# Designing a nanobody against a type II secretion protein

The target is a bacterial type II secretion system protein I/J from Planctomycetota, and the sequence may be just one domain of it.

Target sequence: MKNRKSHRQRTGFTLIETLIATAFLAAAMGMTLKMHQSRLDFERISLQRLTDQLAIENIAERLVAVDDESLSDTAAELADQAGGQVNVDPFESGSTRGQHLTITIDSAGGPLVHHVWRLEPES

Starting nanobody: DVQLVESGGGVVQPGGSLRLSCVASGYISSLLWVGWYRQAPGKEREKVAHIFSSGRITYADSAKGRFTISRDESKNTVYLQMNSLRPEDTAAYYCRALDFDRAKNYWGQGTLVTVSS

Computed backbone of the complex, before any changes:
């Protein structure tokens, strides 16, 4: 049987080596936990923003069918139900007239804004 | 579909009161709002009041302080109490409702209100 193990550096190295390894392990575990928390937070925020984007698009789709007489009142009610705001502004471009809707919903990570242009039919 | 039937119109002297009723038939469960509109002879139709599913109420400036909109859900009825009536309130009054989920507007046939001495 052959002695193939070379010298091990054991003088003082075992205590310092253990302390350094323990510190690195603690740091690595700490960073892993922070990255996991950040990932969970990102997923939660992303799901919230997707839900809010679907809500804003639903409001926009429904508002296109609303007539001019009731548009402002209907938009205000829907925005209140969704926790947001709707601004209704008239516009003219050449012979074209209509309303410009700006729908804003508060969301995690910042507000979501959606714009809709509705043309007035010839009356 | 929802059908709206107005009643309570008539002739009244200035300063008098009337109560209009709008009975909804059919499905009313998703109406976003029910309200009253009016059209005087030679004038454009205008909003008078809306009552929303949330209970929020809006009035036209001409109606504030004199008219009161209310709802009785057990009877599927929306009321417009009109007080201190003036000759300029003379118009055909229409009940209107919005089913937002189905994108449908419903109109009643109207009831005539005449304010004259």
């Amino acid at each position: 049987m052959k002695n193939r193990k070379s010298h091990r550096q054991r003088t003082g190295f075992t205590l310092i080596e253990t302390l350094i390894a323990t510190a690195f392990l603690a740091a690595a575990m700490g960073m892993t936990l922070k990255m996991h928390q950040s990932r969970l937070d990102f997923e939660r925020i992303s799901l919230q923003r997707l839900t809010d984007q679907l809500a804003i698009e639903n409001i926009a789709e429904r508002l296109v069918a609303v007539d001019d007489e009731s548009l402002s009142d209907t938009a205000a009610e829907l925005a209140d139900q969704a926790g947001g705001q709707v601004n209704v502004d008239p516009f003219e471009s050449g012979s074209t007239r209509g309303q410009h809707l700006t729908i804003t919903i508060d969301s995690a990570g910042g507000p979501l804004v959606h714009h809709v242009w509705r043309l007035e039919p010839e009356s | 579909d929802v059908q709206l039937v107005e009643s309570g119109g008539g002739v009244v002297q200035p300063g008098g009161s009337l109560r209009l009723s709008c009975v909804a038939s059919g499905y009313i469960s998703s109406l976003l709002w029910v309200g009253w509109y009016r059209q005087a002879p030679g004038k454009e139709r205008e909003k008078v009041a809306h009552i929303f599913s949330s209970g929020r109420i809006t009035y036209a400036d001409s109606a504030k302080g004199r008219f009161t909109i209310s709802r009785d859900e057990s009877k599927n009825t929306v009321y417009l109490q009109m007080n201190s009536l003036r000759p300029e309130d003379t118009a055909a009054y229409y009940c209107r409702a919005l089913d937002f989920d189905r994108a449908k507007n419903y109109w009643g046939q109207g009831t005539l209100v005449t304010v004259s001495s």

The site is largely helical. It combines acidic target residues (D67, E69, D73, E77) with the basic R62 and the nonpolar V66 and L78. Numbering runs sequentially along each chain, not by an antibody scheme. All mutations are in the nanobody, whose binding loops are CDR1, CDR2 and CDR3.

Every structure and every effect on binding here is computed by a model, not measured.

## The CDR3 loop

What does F100Y do in CDR3 of the starting design?

Prediction: It is expected to impair binding. F100 rests against target R62, L63, V66, T74 and L78. A hydroxyl may suit that setting poorly, but the mutant has no reliable pose to show it.

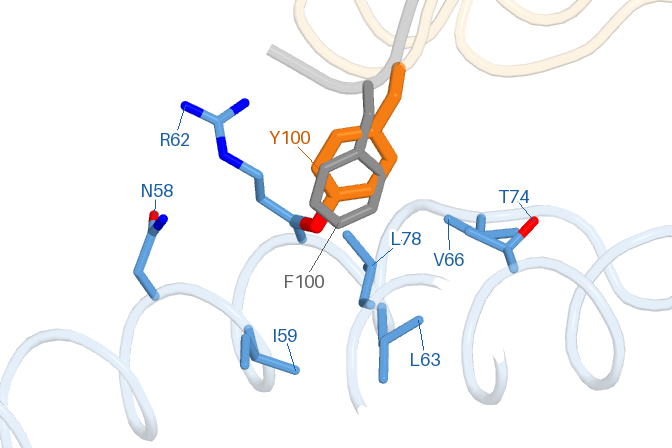
F100Y near target R62, V66 and L78, with the old side chain gray, the new one orange and target residues blue. Throughout, dashed lines are the polar contacts of just the one model drawn; the description keeps to bonds found in a majority of the models.

How does L98V, in the same loop, fare?

Prediction: This mutant is inferior by the score. L98 only grazes target V66 and T74, and the shorter valine may fall out of reach, although its placement is uncertain.

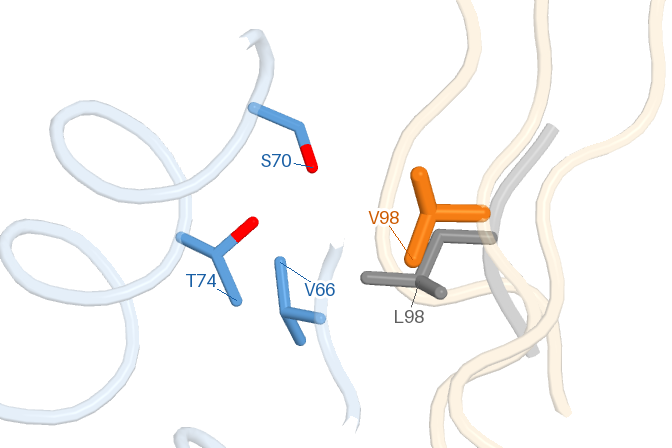
L98V beside target V66, S70 and T74.

What follows from D101H in CDR3?

Prediction: The change is predicted to be neutral, and the starting design stays. Histidine removes the charge with which D101 forms a salt bridge to target R62. The mutant's pose is uncertain, so contacts cannot explain the tolerance.

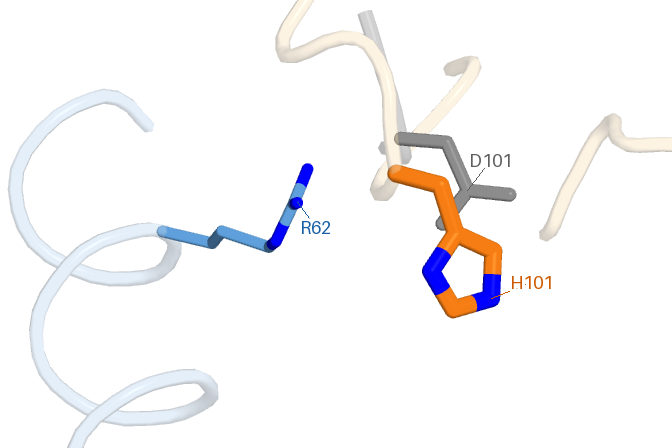
D101H next to target R62.

## CDR2 and CDR3

What happens with R56K/R96K/L98F, spanning both loops?

Prediction: The combination is predicted to improve binding and becomes the best design so far. R56 had bonded to target E77 and the D73 backbone, whereas K56 pairs with target D80. K96 keeps arginine's salt bridge to target D67, adds one to E69 and hydrogen-bonds to S70. F98 packs against target V66 and T74, which leucine hardly reached.

Nearby, binder F100 leaves those two residues but gains a backbone hydrogen bond to target R62, and binder N105 bonds to the backbone of target A65. Both charge pairing and fuller packing may contribute, so no single mutation gets the credit.

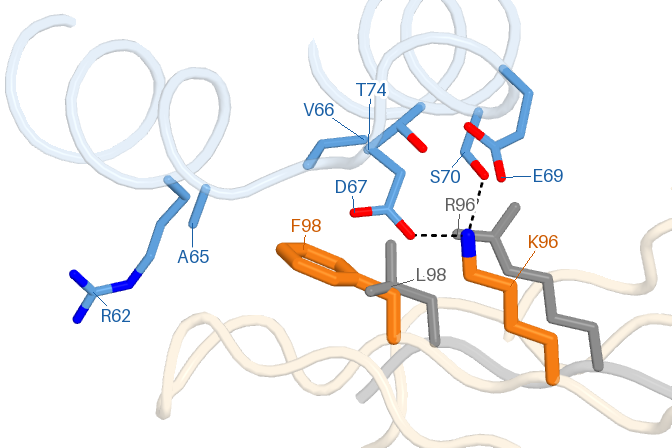
R96K and L98F among target V66, D67, E69, S70 and T74.

How does this design respond to F52H/F98I/F100Y?

Prediction: The complex is predicted to be strongly destabilized. Three packing rings change together: F52 on target D73 and E77, F98 on target V66 and T74, and F100 on target N58, R62 and L78. No dependable pose emerges, and the effects cannot be separated.

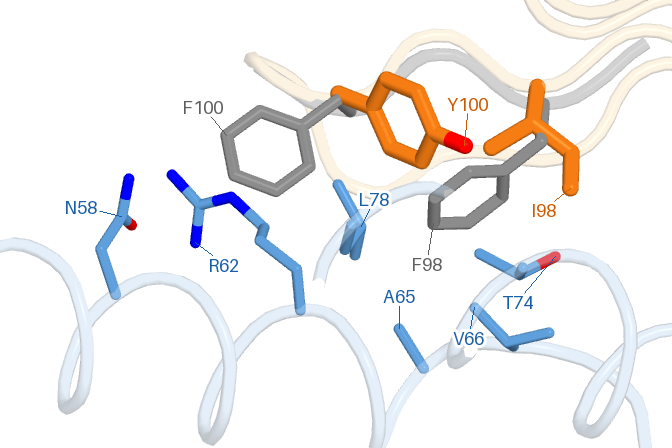
F100Y and F98I laid onto the earlier pose, near target R62, V66 and L78.

What about F98I alone?

Prediction: It is predicted to be very harmful, leaving the nanobody without a convincing placement. Like valine earlier, isoleucine branches close to the backbone, a shape that may fit poorly where the flat ring meets target V66 and T74.

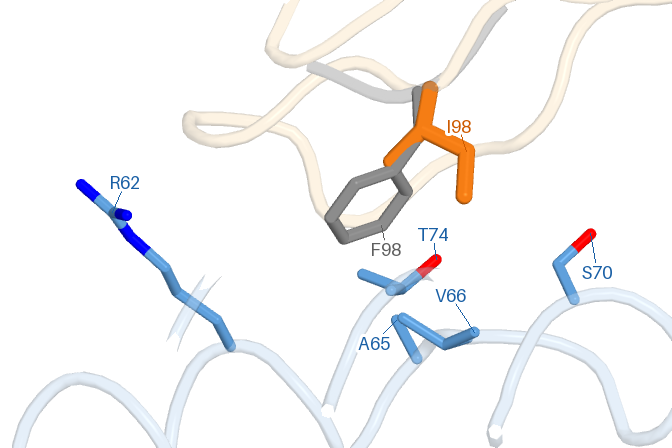
F98I facing target V66 and T74.

What is the effect of N105K in CDR3?

Prediction: Binding is predicted to be severely impaired. The N105 amide hydrogen-bonds to target D67 and the backbone of A65. The mutant's pose is unresolved, but lysine probably cannot reproduce those short, directional bonds, even with a complementary charge.

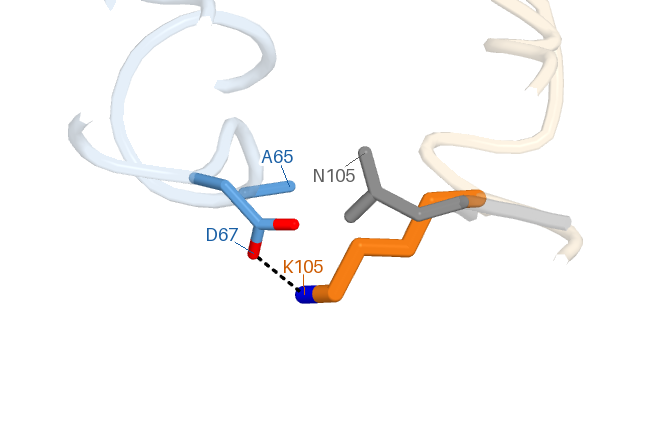
N105K beside target A65 and D67.

Does D101Q in CDR3 make a difference?

Prediction: It is inferior by the score. Both residues hydrogen-bond to target R62 through their backbone, so the contacts do not explain why. Losing a negative charge near that arginine is one possibility, though histidine was tolerated in the starting design.

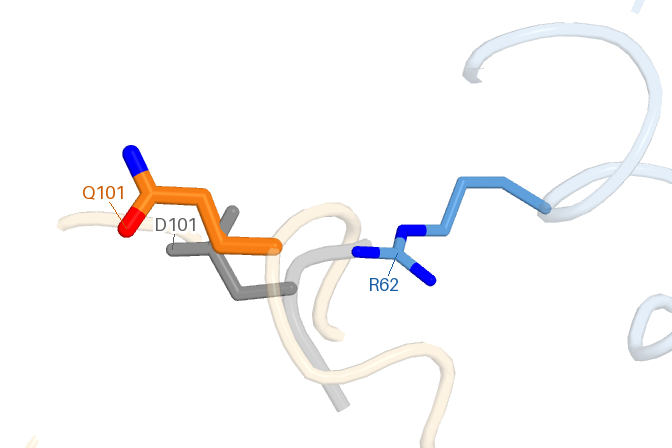
D101Q alongside target R62.

What does S53N do in CDR2?

Prediction: This mutation is predicted to be beneficial and is carried forward. Serine scarcely meets target Q81, while asparagine forms a hydrogen bond with it. The longer polar side chain appears to bridge the gap.

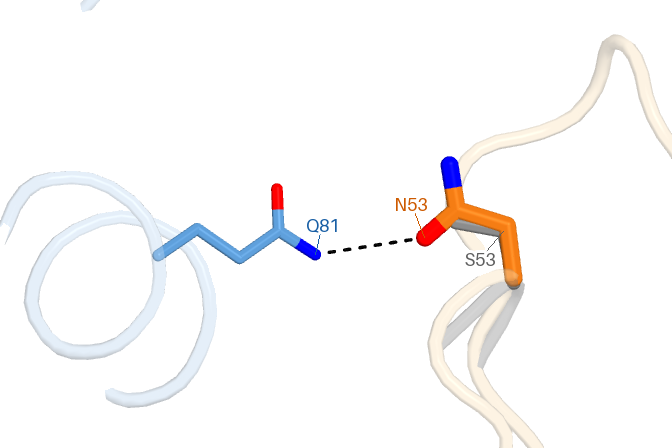
S53N next to target Q81.

How does K104R in CDR3 compare?

Prediction: It is predicted to be harmless but brings no gain, so K104 stays. Neither side chain holds a lasting contact with the target, and the positive charge is unchanged.

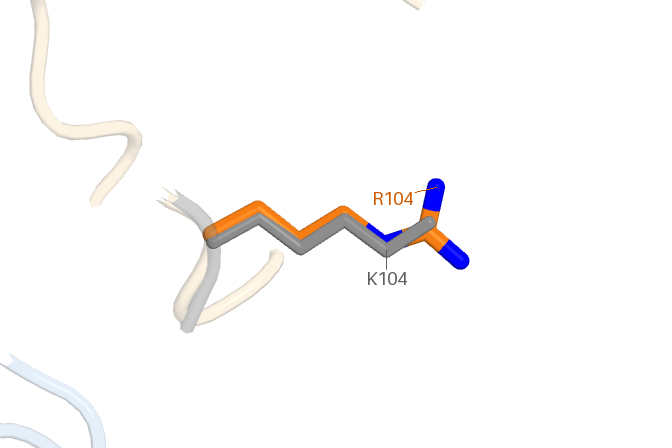
K104R, with no target residue close enough to be drawn.

What does F100Y do in the best design so far?

Prediction: Here it is predicted to be helpful, and it is kept. Tyrosine retains the backbone hydrogen bond to target R62 and the packing on R62 and L78, while contact with target N58 drops away. No new bond explains the gain. The same mutation was unfavorable at the start, so the ring's altered surroundings since R56K/R96K/L98F may now accommodate a hydroxyl.

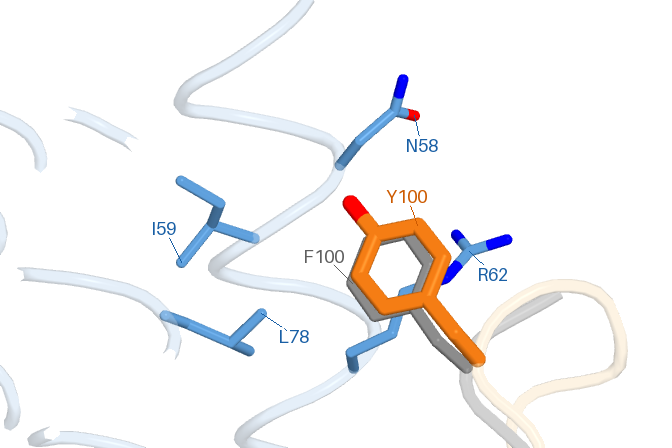
F100Y among target N58, I59, R62 and L78.

## Across the three binding loops

What comes of L32V/F52Y/Y100F, with one mutation in each loop?

Prediction: The mutant is far inferior by the score. All three positions keep their partners: 32 meets target L78, 52 meets target D73 and E77, and 100 meets target R62 and L78. Elsewhere, binder W33 loses its packing on target S70, and framework Y37 trades target E69 and S70 for D67. This suggests a shifted fit, which cannot be assigned to one mutation.

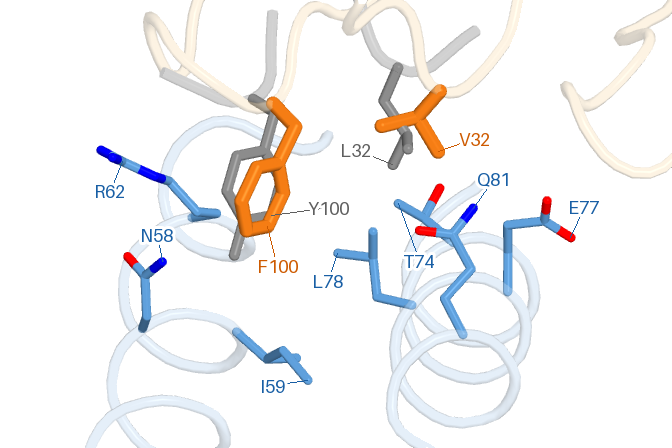
Y100F and L32V near target R62, E77 and L78.

How does the nanobody respond to H50S in CDR2?

Prediction: The change is predicted to be deleterious. H50 both hydrogen-bonds to and lies against target D73, whereas serine seems too short to hold any contact. Binder Y37, K96 and N105 also lose contacts at target E69 and D67, so histidine may help seat the wider interface.

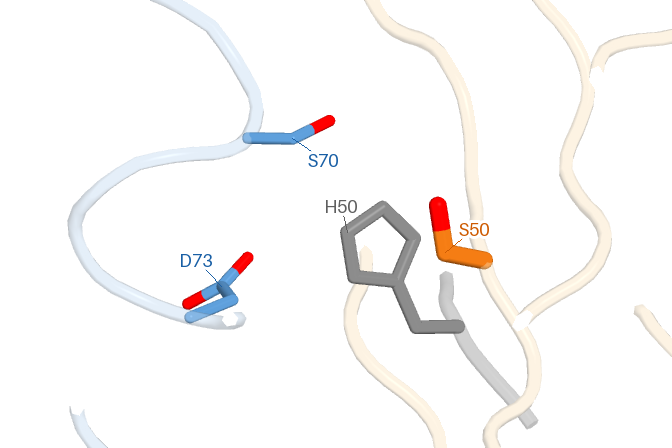
H50S beside target S70 and D73.

What happens with T58G/F98Y/N105F, in CDR2 and CDR3?

Prediction: Together they are predicted to destabilize the complex greatly, and no trustworthy pose results. Glycine removes the side chain that bonded to target D73. Tyrosine adds a hydroxyl to a ring lying on target R62 and V66, and phenylalanine lacks the amide that N105 offered target A65 and D67. Any of these could be responsible.

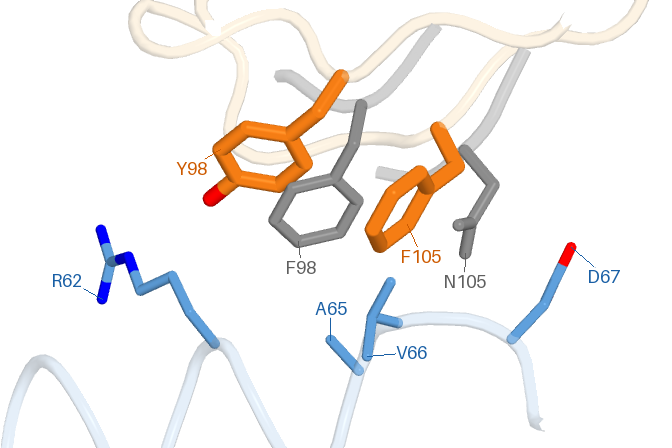
N105F and F98Y laid onto the earlier pose, near target R62, A65, V66 and D67.

What does F52L do in CDR2?

Prediction: It is predicted to impair binding sharply. Leucine still touches target D73 and E77, but binder N53 loses its hydrogen bond to target Q81, and binder K56 its salt bridge to target E77. A few contacts form elsewhere. The ring may matter as a support that positions its neighbors.

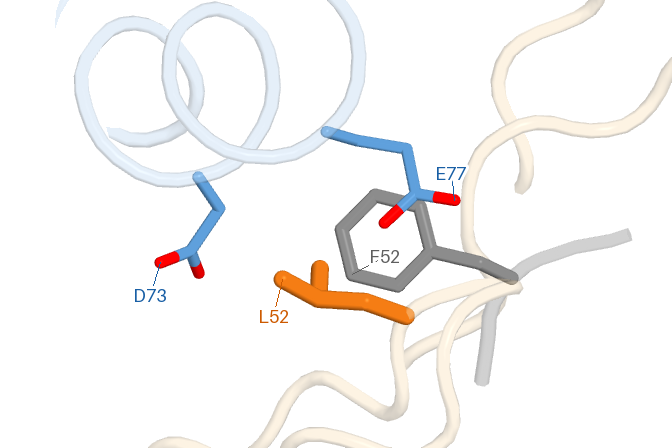
F52L against target D73 and E77.

What about F52Y alone?

Prediction: Tyrosine is predicted to stabilize the complex and joins the best design so far. It keeps the ring against target E77 and replaces packing on target D73 with a hydrogen bond to that residue's backbone. Binder H50 and T58 lose their own hydrogen bonds to D73, an exchange that seems worthwhile. The poor result for L32V/F52Y/Y100F therefore hid a mutation that is favorable by itself.

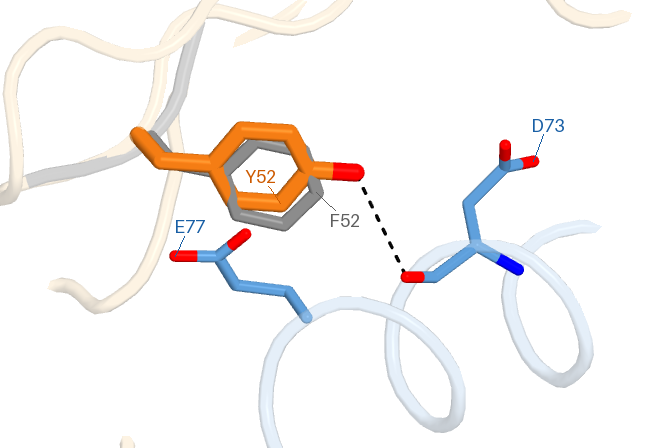
F52Y against target D73 and E77.

With Y52 in place, how does Y100F in CDR3 fare?

Prediction: The reversal is predicted to be harmful, so Y100 stays. Phenylalanine still packs against target R62 and L78, but the backbone hydrogen bond to R62 disappears, and binder H50, F98 and N105 each lose some packing. The hydroxyl may act indirectly, through how the loop sits.

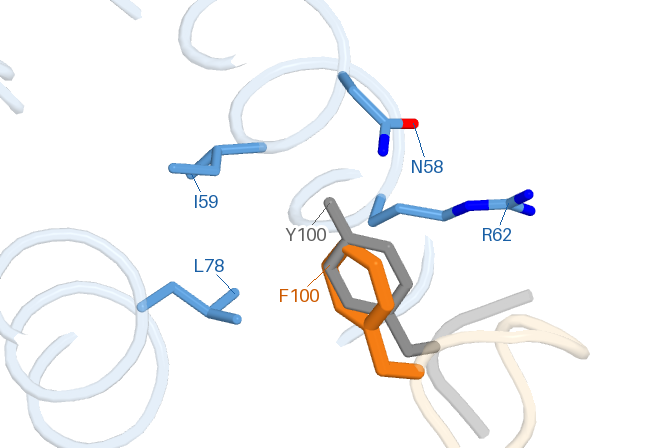
Y100F among target N58, I59, R62 and L78.

What is the effect of L32I/Y52H/D101F, across all three loops?

Prediction: The set is predicted to be highly deleterious. It reshapes the side chain on target L78, removes the tyrosine bonded to the target D73 backbone, and swaps an acid near target R62 for a bulky nonpolar ring. Without a credible pose, the cause remains open.

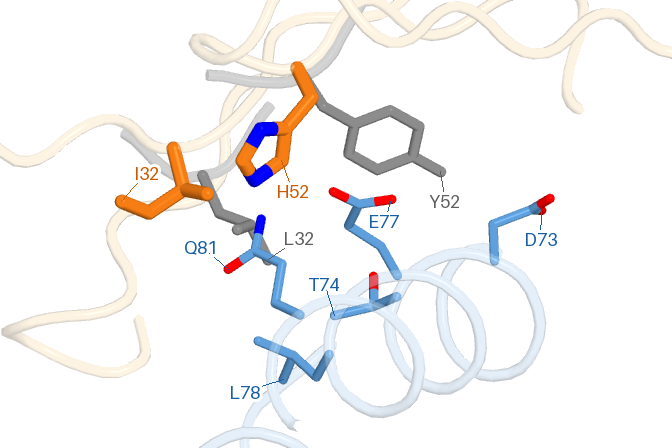
L32I and Y52H laid onto the earlier pose, near target D73, E77 and L78.

How does L32K/K56F/N105K compare?

Prediction: By the score it is much inferior, and its placement is uncertain. A charge replaces the leucine on target L78, and phenylalanine cannot form K56's salt bridges to target E77 and D80. N105K, already very unfavorable alone in an earlier design, removes the amide beside target A65 and D67. All three may contribute.

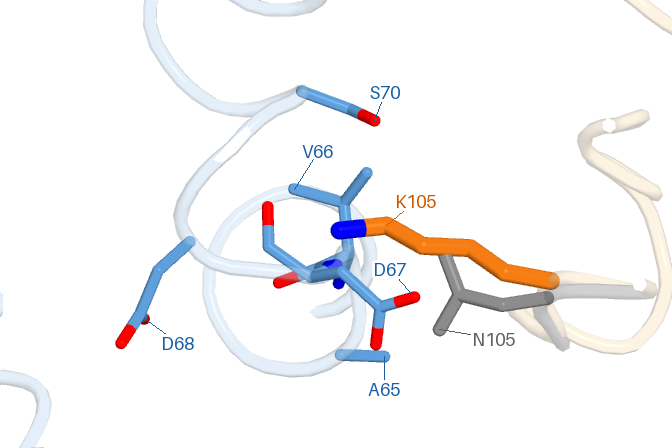
N105K laid onto the earlier pose, near target A65, V66 and D67.

## The whole interface

The best design overall carries F52Y/S53N/R56K/R96K/L98F/F100Y. It is predicted to bind far better than the starting nanobody, and its interface is modelled with confidence.

Final sequence: DVQLVESGGGVVQPGGSLRLSCVASGYISSLLWVGWYRQAPGKEREKVAHIYNSGKITYADSAKGRFTISRDESKNTVYLQMNSLRPEDTAAYYCKAFDYDRAKNYWGQGTLVTVSS

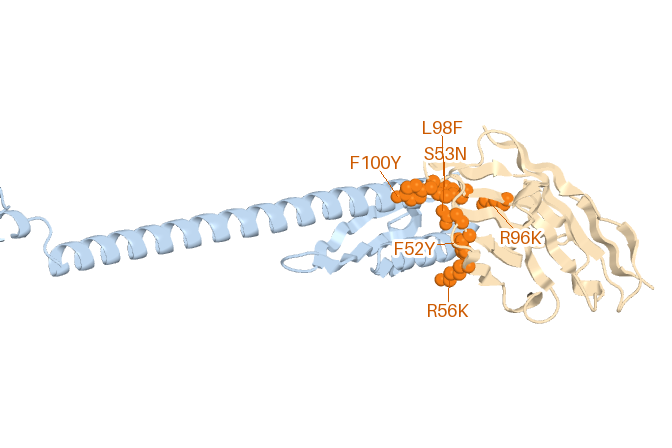
The final complex, with the target pale blue, the binder pale orange and side chains that differ from the start as orange spheres.

For the target's acidic residues, the predictions favor positive partners: binder K96 for target D67 and E69, K56 for target E77 and D80, and framework R45 and K47 for target E69 and D73, respectively. They also favor polar side chains of suitable reach, with binder H50 at target D73, N53 at target Q81, and N105 at target A65 and D67.

Aromatic rings carry much of the modelled packing: binder F98 on target R62 and V66, Y100 on target R62 and L78, and Y52 on target E77 with a bond to the D73 backbone. Binder L32 adds nonpolar contact with target L78. The preference for tyrosine at 100 depends on the rest of the design.

The predictions argue against valine or isoleucine at binder position 98, leucine at 52, serine at 50 and glutamine at 101. They also disfavor lysine at 105, which suggests that even on this acidic site, extra positive charge is no substitute for well-placed hydrogen bonds.